The target was ribosomal protein S18-alanine N-acetyltransferase from a Christensenellaceae bacterium, possibly a single domain of it.

Target sequence: MSDYSIRRAKLSDIEAVYAIECAVYNAPWSLDSFEFEIITNPVAHYFVVEYEGSIIAYAGIHVILEEAYITNIAVLPAYRQKGIGTMLLSHVIKHASKLGATYITLEVRTSNAAAISLYKRFGFHIVNMRKNYYQDTGEDAYLMLCDKLPFPDIDFME

Starting binder, a 65-residue minibinder: MKKLTKEEKKERRKKIRKLIREYLKERGVEYDDVGPGESGNPELHEKIRDYLIEIYNIIQKELKQ

The site spanned a helical stretch of the target around Ser33 and Phe36, strands bearing His62, Ile64 and Tyr69, and loops carrying Trp29, Leu65 and Tyr133. Nothing was measured at the bench; all structures and outcomes were model predictions. Each round applied script-chosen replacements to the working design, the best so far.

## Round 1: position 3

Lys3→Asn changed a loop near the binder's N-terminus. The starting design could not be placed reliably on the target, so the lysine had no known partners. When introduced, the replacement had no predicted effect on binding. Placement stayed uncertain, and the starting sequence remained the working design.

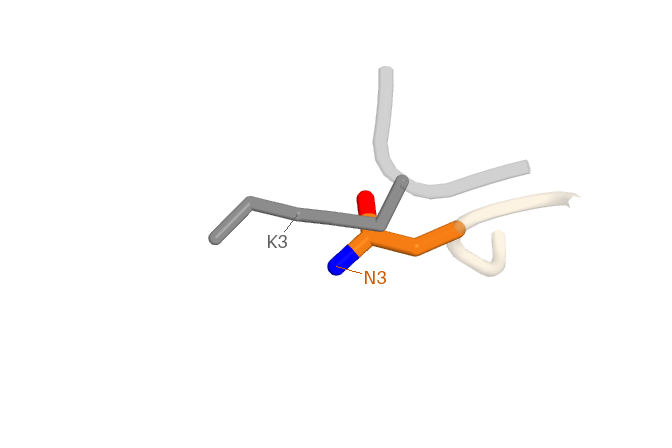
Lys3→Asn, with the old binder overlaid on the new pose, the old side chain gray and the new one orange; target residues, blue in close-ups, are too distant to appear. These views use one predicted model apiece and draw its polar contacts as dashes; the description keeps to bonds found in a majority of the models.

## Round 2: positions 38 and 56

Glu38→Pro fell in the loop between the binder's helices and Tyr56→Arg in helix 2; neither old residue had assignable contacts. The computed verdict was probable impairment, and both were dropped. Proline restricts a backbone and arginine swaps a ring for a charge, but with no dependable pose the cause stayed unknown.

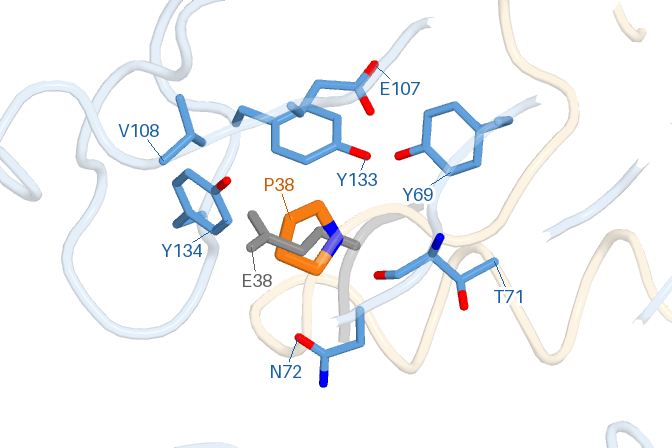
Glu38→Pro near target Tyr69, Thr71, Glu107 and Tyr134.

## Round 3: positions 40 and 59

Gly40→Phe in the connecting loop and Ile59→Trp in helix 2 added aromatic bulk where contacts were still undefined. This binder was predicted to underperform the working design and was discarded. It too lacked a settled pose, leaving no contacts to explain the decline.

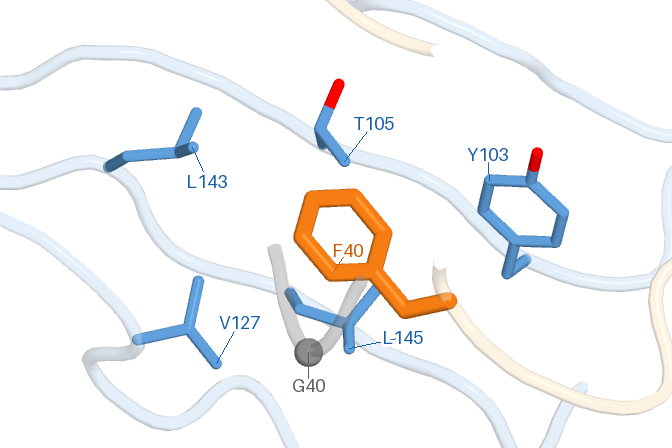
Gly40→Phe, old binder overlaid on the new pose, near target Tyr103, Thr105 and Leu143.

## Round 4: positions 13 and 45

Arg13→Asn in helix 1 and His45→Tyr in helix 2 again replaced residues without known partners. Together they improved predicted binding and entered the working design.

A credible pose emerged. Asn13 lay against target Leu65 and hydrogen-bonded to target Glu66. Tyr45 rested on the target's Trp29, Ser33 and Glu37, hydrogen-bonding to the glutamate. Each helix had plausibly found a foothold combining surface contact with a directional bond, although the round could not apportion credit.

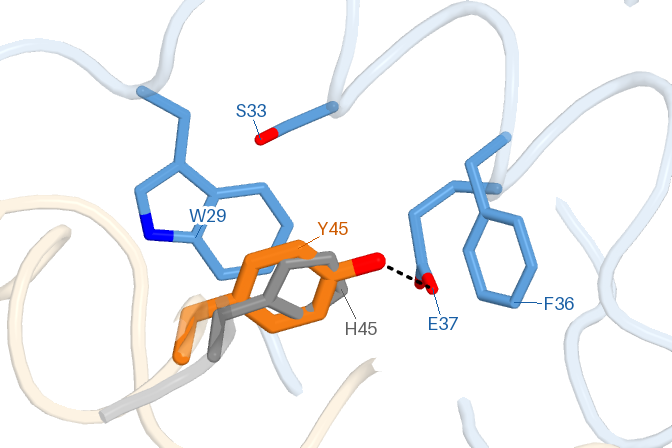
His45→Tyr beside target Trp29, Ser33, Phe36 and Glu37.

## Round 5: positions 17, 45 and 49

The replacements were Arg17→Lys, Tyr45→His and Arg49→Lys. In helix 1, Arg17 had touched target Leu65 and salt-bridged target Glu66. In helix 2, Tyr45 had held the patch around target Trp29, while Arg49 had hydrogen-bonded to target Ser33 and leaned on target Phe36. The prediction was a probable wash, and none was kept.

Lys17 retained its partners and added a salt bridge to target Glu67. His45 covered the same patch, hydrogen-bonding to target Ser33 and Glu37, and Lys49 lay against target Ser33 and Phe36. Preserving the charges and a polar ring apparently preserved their roles.

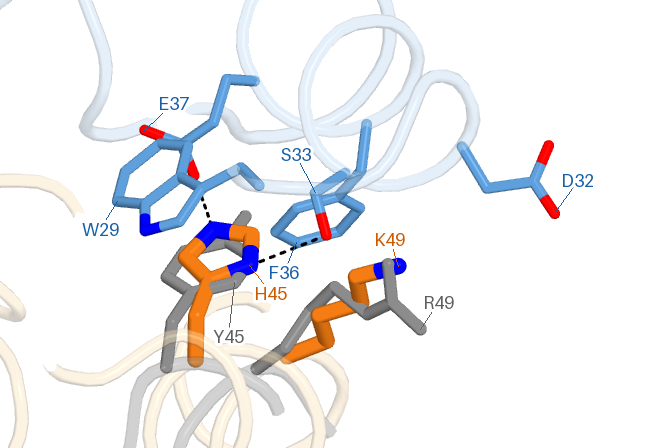
Tyr45→His and Arg49→Lys with target Trp29, Asp32, Ser33, Phe36 and Glu37.

## Round 6: positions 43 and 49

Glu43→Tyr and Arg49→Met both lay in helix 2. Glu43 had hydrogen-bonded to target Gln135, and Arg49 had engaged target Ser33 and Phe36. The variant fell behind the working design in predicted binding and was set aside.

Its pose was no longer trustworthy. Methionine lacks the charge and hydrogen-bond donors that arginine and lysine share, which may have mattered, but the change at 43 could equally have been responsible.

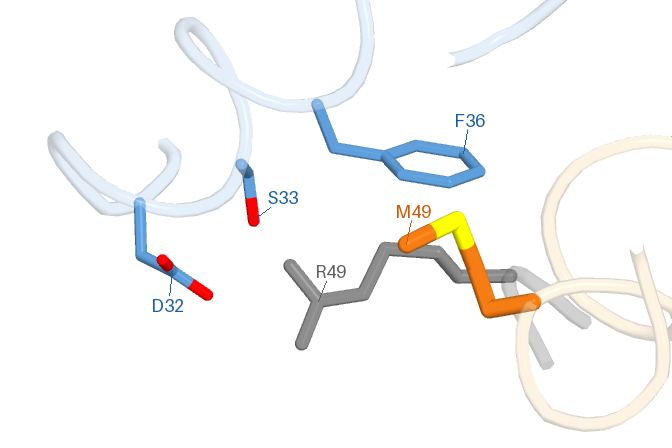
Arg49→Met, overlaid on the earlier design's pose, with target Asp32, Ser33 and Phe36.

## Round 7: positions 37, 56 and 59

Gly37→Leu in the loop accompanied Tyr56→Phe and Ile59→Gln in helix 2. Gly37 had grazed target Thr71, Glu107 and Tyr133; Tyr56 had covered target Pro42 and Val43; Ile59 had met target Leu65. When introduced, the trio severely impaired predicted binding and was rejected.

No reliable placement survived. Leucine may have crowded a spot suited to glycine, glutamine may have matched target Leu65 poorly, and phenylalanine lacked the hydroxyl. These effects could not be separated.

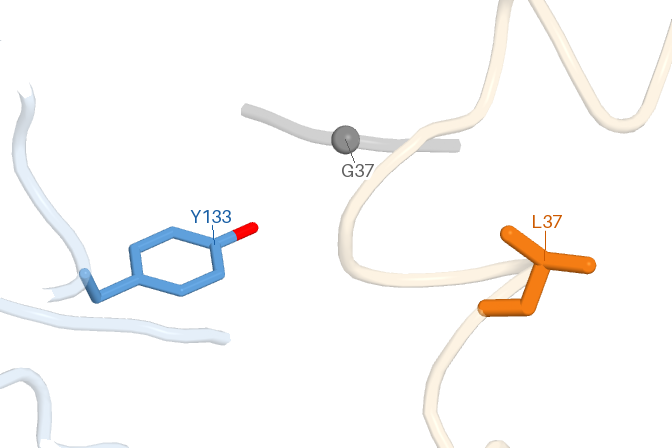
Gly37→Leu, overlaid on the earlier design's pose, beside target Tyr133.

## Round 8: positions 35 and 38

Gly35→Gln and Glu38→Asn altered the connecting loop. Gly35 had no lasting partner, while Glu38 had lain against target Tyr134 and hydrogen-bonded to it. The model indicated probable improvement, and both were carried forward.

Gln35 reached target Tyr69. Asn38 kept the tyrosine contacts, made a backbone-to-backbone hydrogen bond with target Thr71, and bonded to the backbone of target Glu107. Elsewhere, binder Tyr31 bonded to target Glu67 and binder Ile55 met target Ile64, while binder Glu43 lost its bond to target Gln135. Filling space at 35 and removing a negative charge near target Glu107 could both have helped.

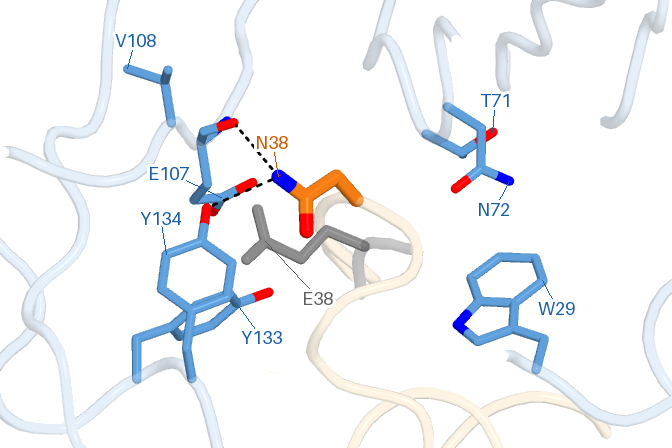
Glu38→Asn among target Thr71, Asn72, Glu107 and Tyr134.

## Round 9: positions 13 and 52

Asn13→Val replaced the residue engaging target Leu65 and Glu66. Leu52→Ile changed a helix 2 residue that only brushed target Asn41, Val43, His62 and Ile64. This binder was computed to underperform the working design and went no further.

Val13 still touched target Leu65 but could not hydrogen-bond to target Glu66, and Ile52 contacted target Phe36 instead of its former neighbors. Either change might have outweighed the contacts gained by binder Arg17 and Ile53.

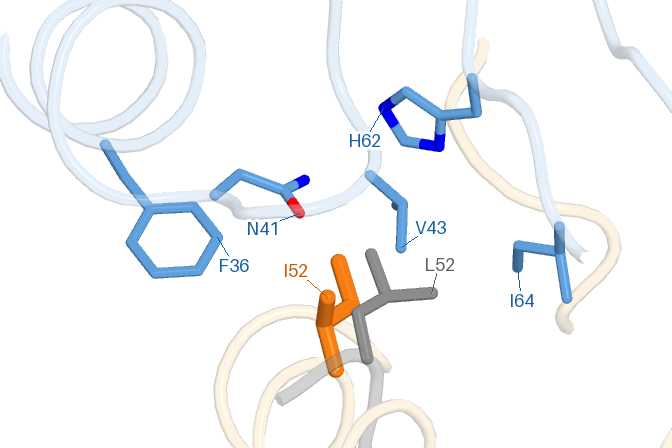
Leu52→Ile with target Phe36, Asn41, Val43, His62 and Ile64.

## Round 10: position 13

Asn13→Arg restored the starting residue where asparagine had met target Leu65 and bonded to target Glu66. Introduced alone, it weakened predicted binding, so Asn13 stayed.

Arg13 made only glancing contact with either partner, though binder Gln35 gained a hydrogen bond to target Tyr69. Despite its complementary charge, arginine seemed too long to use this spot well. The result suggested that Asn13 had contributed in round 4.

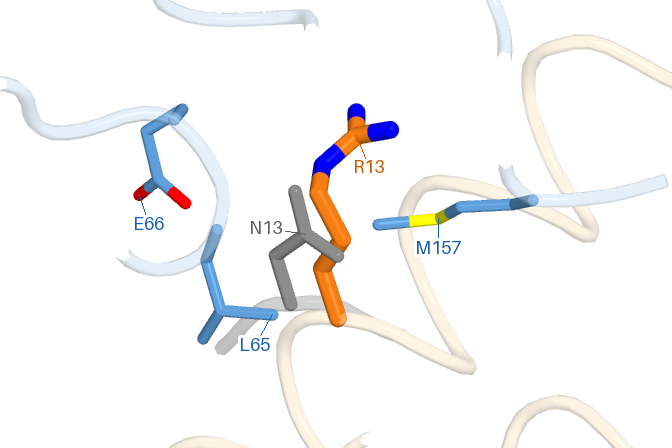
Asn13→Arg near target Leu65, Glu66 and Met157.

## Round 11: position 9

Lys9→His changed a helix 1 residue that skimmed target Asp155. The predicted result was a probable wash, and the lysine stayed. His9 had no persistent partner, while binder Glu43 recovered its bond to target Gln135. The lysine's fringe contact had apparently been worth little.

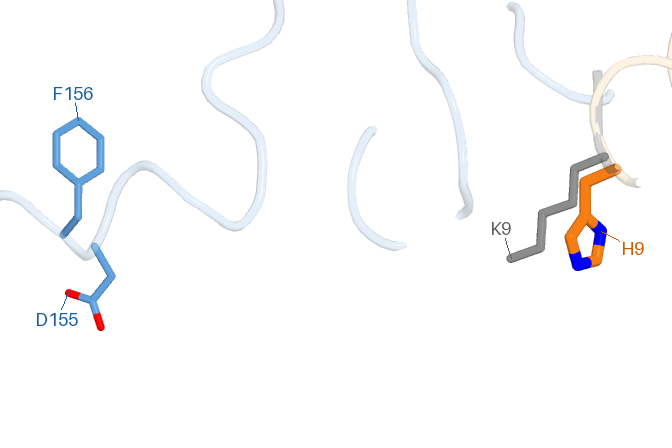
Lys9→His near target Asp155 and Phe156.

## Round 12: positions 36, 38 and 39

Pro36→Gln, Asn38→Leu and Ser39→Met rewrote the loop. Pro36 had touched target His62, and Asn38 had bonded to target Thr71, Glu107 and Tyr134. Ser39 had bonded to target Glu21 and Asn72 and lain against target Tyr25 and Trp29. The variant was predicted to outperform the working design and succeeded it.

The pose shifted. Gln36 met target Arg130 and hydrogen-bonded to target Tyr133. Leu38 nestled against target His62, Ile64 and Tyr69, its backbone bonding to the histidine, and Met39 reached target Tyr69, Thr105, Leu106, Glu107 and Leu143. Binder Asp32 gained a salt bridge to target Arg130. Greater nonpolar burial probably repaid the lost hydrogen bonds, but credit belonged to the trio.

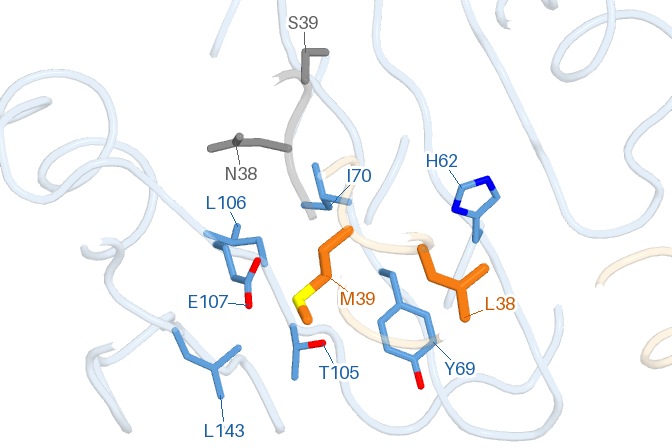
Ser39→Met and Asn38→Leu, old binder overlaid on the new pose, with target His62, Tyr69, Thr105 and Leu143.

## Round 13: positions 13 and 36

Asn13→Arg was paired with Gln36→Tyr. Asn13 had engaged target Leu65 and Glu66, and Gln36 had engaged target Arg130 and Tyr133. When introduced, the pair left predicted binding about the same and was not adopted.

In a shifted pose, Arg13 again only grazed its neighbors, while Tyr36 lay on target Tyr69, Thr105 and Leu143. The loop gained backbone bonds to target Glu107 and Trp29 but lost other links, including the salt bridge to target Arg130. The rearrangement may have offset the cost of arginine seen in round 10.

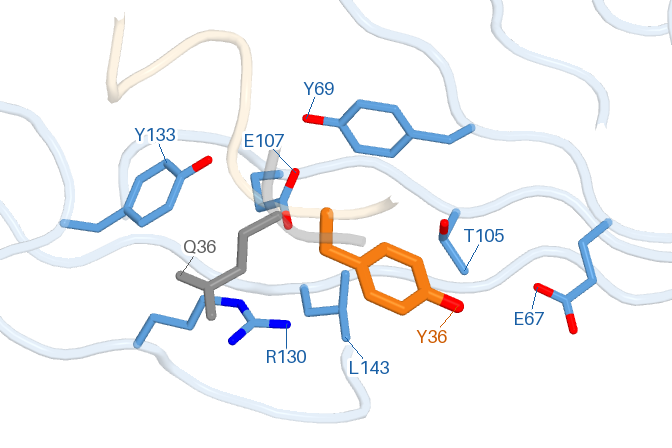
Gln36→Tyr among target Tyr69, Thr105, Arg130, Tyr133 and Leu143.

## Round 14: position 52

Leu52→Tyr enlarged a helix 2 residue then in faint contact with target Asn41 and Pro42. The computed verdict was probable improvement, and the tyrosine joined the working design.

Tyr52 fitted against target Asn41, Val43, His62 and Ile64. The pose moved: binder Gln35 bonded to target Glu67, the backbones of binder Gly37 and Leu38 bonded to target Glu107 and Trp29 respectively, and Leu38 left target His62. The long ring, with its polar tip, likely filled a mixed polar and nonpolar patch that neither leucine nor isoleucine had occupied well.

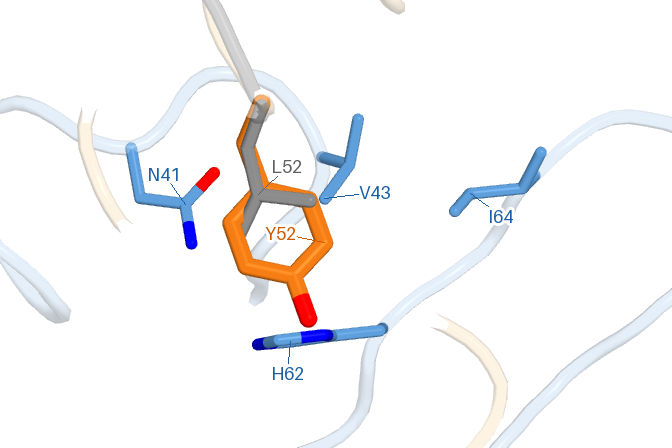
Leu52→Tyr against target Asn41, Val43, His62 and Ile64.

## Round 15: position 63

Leu63→Arg changed a residue near the end of helix 2 with no regular target partner. This binder matched the working design in predicted binding and was not retained. Arg63 merely brushed target Leu65, and binder Ile53 met target Pro42. Position 63 appeared too peripheral to matter much.

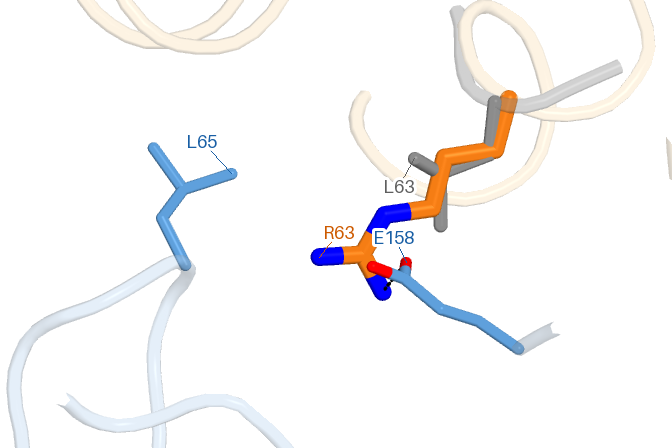
Leu63→Arg near target Leu65 and Glu158.

## Round 16: position 3

Lys3→Asn was tried again, now in a well-placed binder whose lysine made no sustained target contact. It had no predicted effect on binding, and Lys3 stayed. The asparagine also found no partner, consistent with an N-terminus outside the interface.

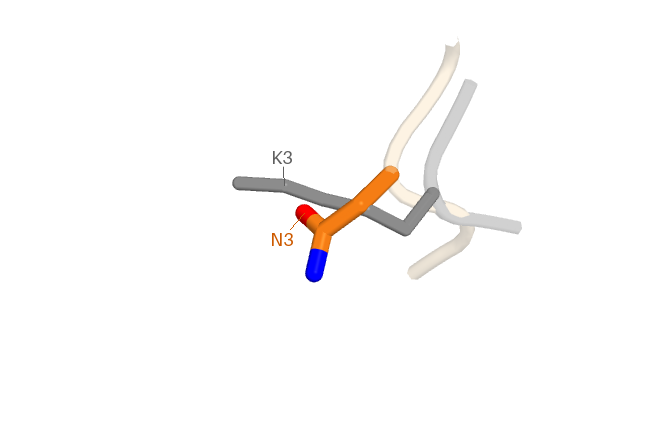
Lys3→Asn, with no target residue near enough to draw.

## Round 17: positions 45 and 46

Tyr45→Arg and Glu46→Ala changed neighbors in helix 2. Tyr45 had covered target Trp29, Ser33 and Glu37, bonding to the last, and Glu46 had bonded to target Ser30 and Ser33. The prediction was probable impairment, and a large one; both were discarded.

Arg45 retained only target Trp29, and Ala46 had no stable contact. The binder's loop also lost its links to target Arg130, Glu67 and Tyr133. Removing the ring and the serine-binding carboxylate together probably loosened an anchor on which the loop depended.

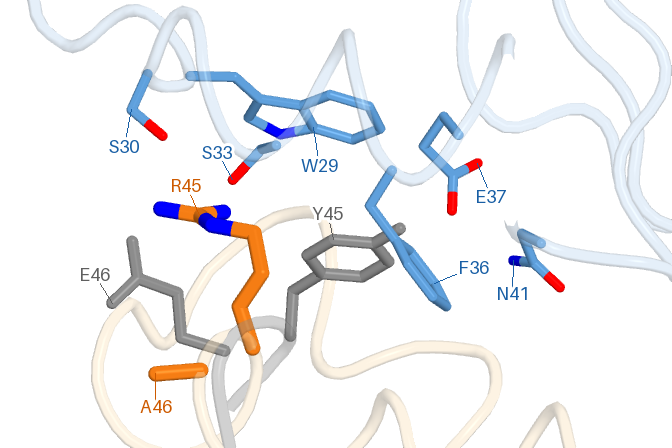
Tyr45→Arg and Glu46→Ala with target Trp29, Ser30, Ser33 and Glu37.

## Round 18: positions 7 and 63

Glu7→Lys in helix 1 accompanied Leu63→Arg in helix 2; neither old residue had a consistent target contact. The variant was predicted to match the working design, which was left unchanged. Lys7 found no partner and Arg63 again skimmed target Leu65, suggesting that added positive charge so far out accomplished little.

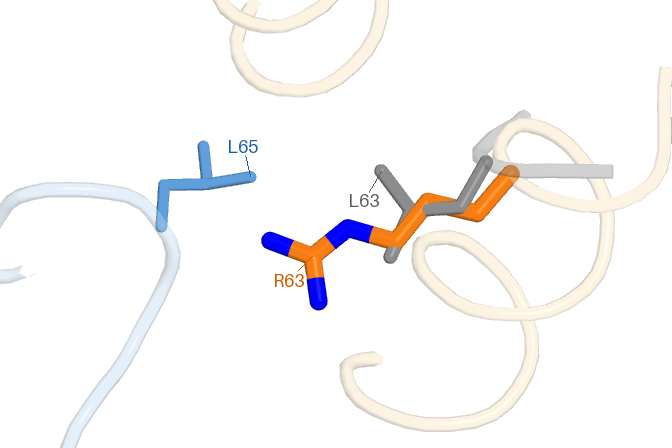
Leu63→Arg beside target Leu65.

## Round 19: positions 49 and 59

Arg49→Glu and Ile59→Met both lay in helix 2. Arg49 had salt-bridged target Asp32, bonded to target Ser33 and leaned on target Phe36; Ile59 had touched target Leu65. When introduced, they impaired predicted binding and were dropped.

Glu49 kept only target Phe36, while Met59 reached target Ile64 as well as Leu65. Binder Gln35 and Gln36 lost their hydrogen bonds to the target. Placing a negative charge near target Asp32 was a plausible cause, though the methionine was not tested alone.

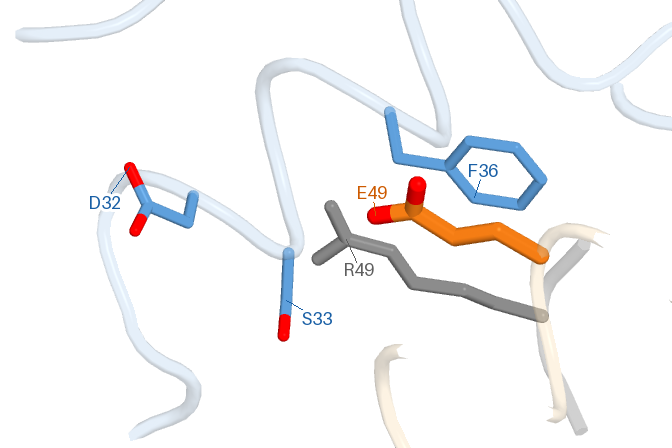
Arg49→Glu with target Asp32, Ser33 and Phe36.

## The final design

The best design overall came from round 14. It differed from the start by Arg13→Asn, Gly35→Gln, Pro36→Gln, Glu38→Leu, Ser39→Met, His45→Tyr and Leu52→Tyr, and was predicted to bind far better, with a confidently modelled interface.

Final sequence: MKKLTKEEKKERNKKIRKLIREYLKERGVEYDDVQQGLMGNPELYEKIRDYYIEIYNIIQKELKQ

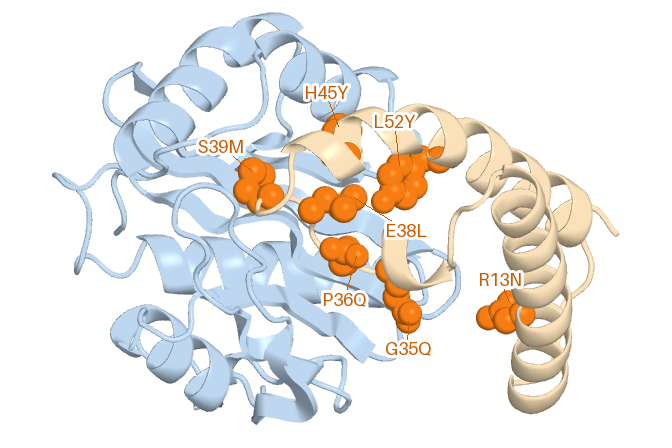
The final complex, with the target pale blue, the binder pale orange and side chains differing from the start as orange spheres.

## What the target wanted

Along helix 2, the predictions favored a polar ring at 45 against target Trp29 and Glu37, a hydrogen-bond acceptor at 46 for target Ser30 and Ser33, and a positive charge at 49 near target Asp32. Tyrosine at 52, facing target His62 and Ile64, gave the only predicted gain from a lone replacement. Binder Ile53, Ile55, Tyr56 and Ile59 continued a largely nonpolar face over target Phe36, Ile64, Pro42 and Leu65. On helix 1, a short polar residue at 13 and a positive one at 17 suited target Glu66, with binder Ile16 against target Leu65.

In the loop, the predictions favored glutamines at 35 and 36, bonding to target Glu67 and Tyr133, and nonpolar residues at 38 and 39. After the pose shifts, Leu38 bonded through its backbone to target Trp29 and Tyr133, and Met39 lay against target Trp29, Phe34 and Asn72. Binder Asp32 paired with target Arg130, and binder Gly37 and Gly40 supplied backbone bonds.

The predictions argued against arginine alone at 13. Less firmly, because these changes came in groups, they disfavored removing the ring at 45 with the acid at 46, losing the positive charge at 49, enlarging the glycines at 37 or 40, and replacing Tyr56 or Ile59. The replacements tried at binder positions 3, 7, 9 and 63 made little predicted difference.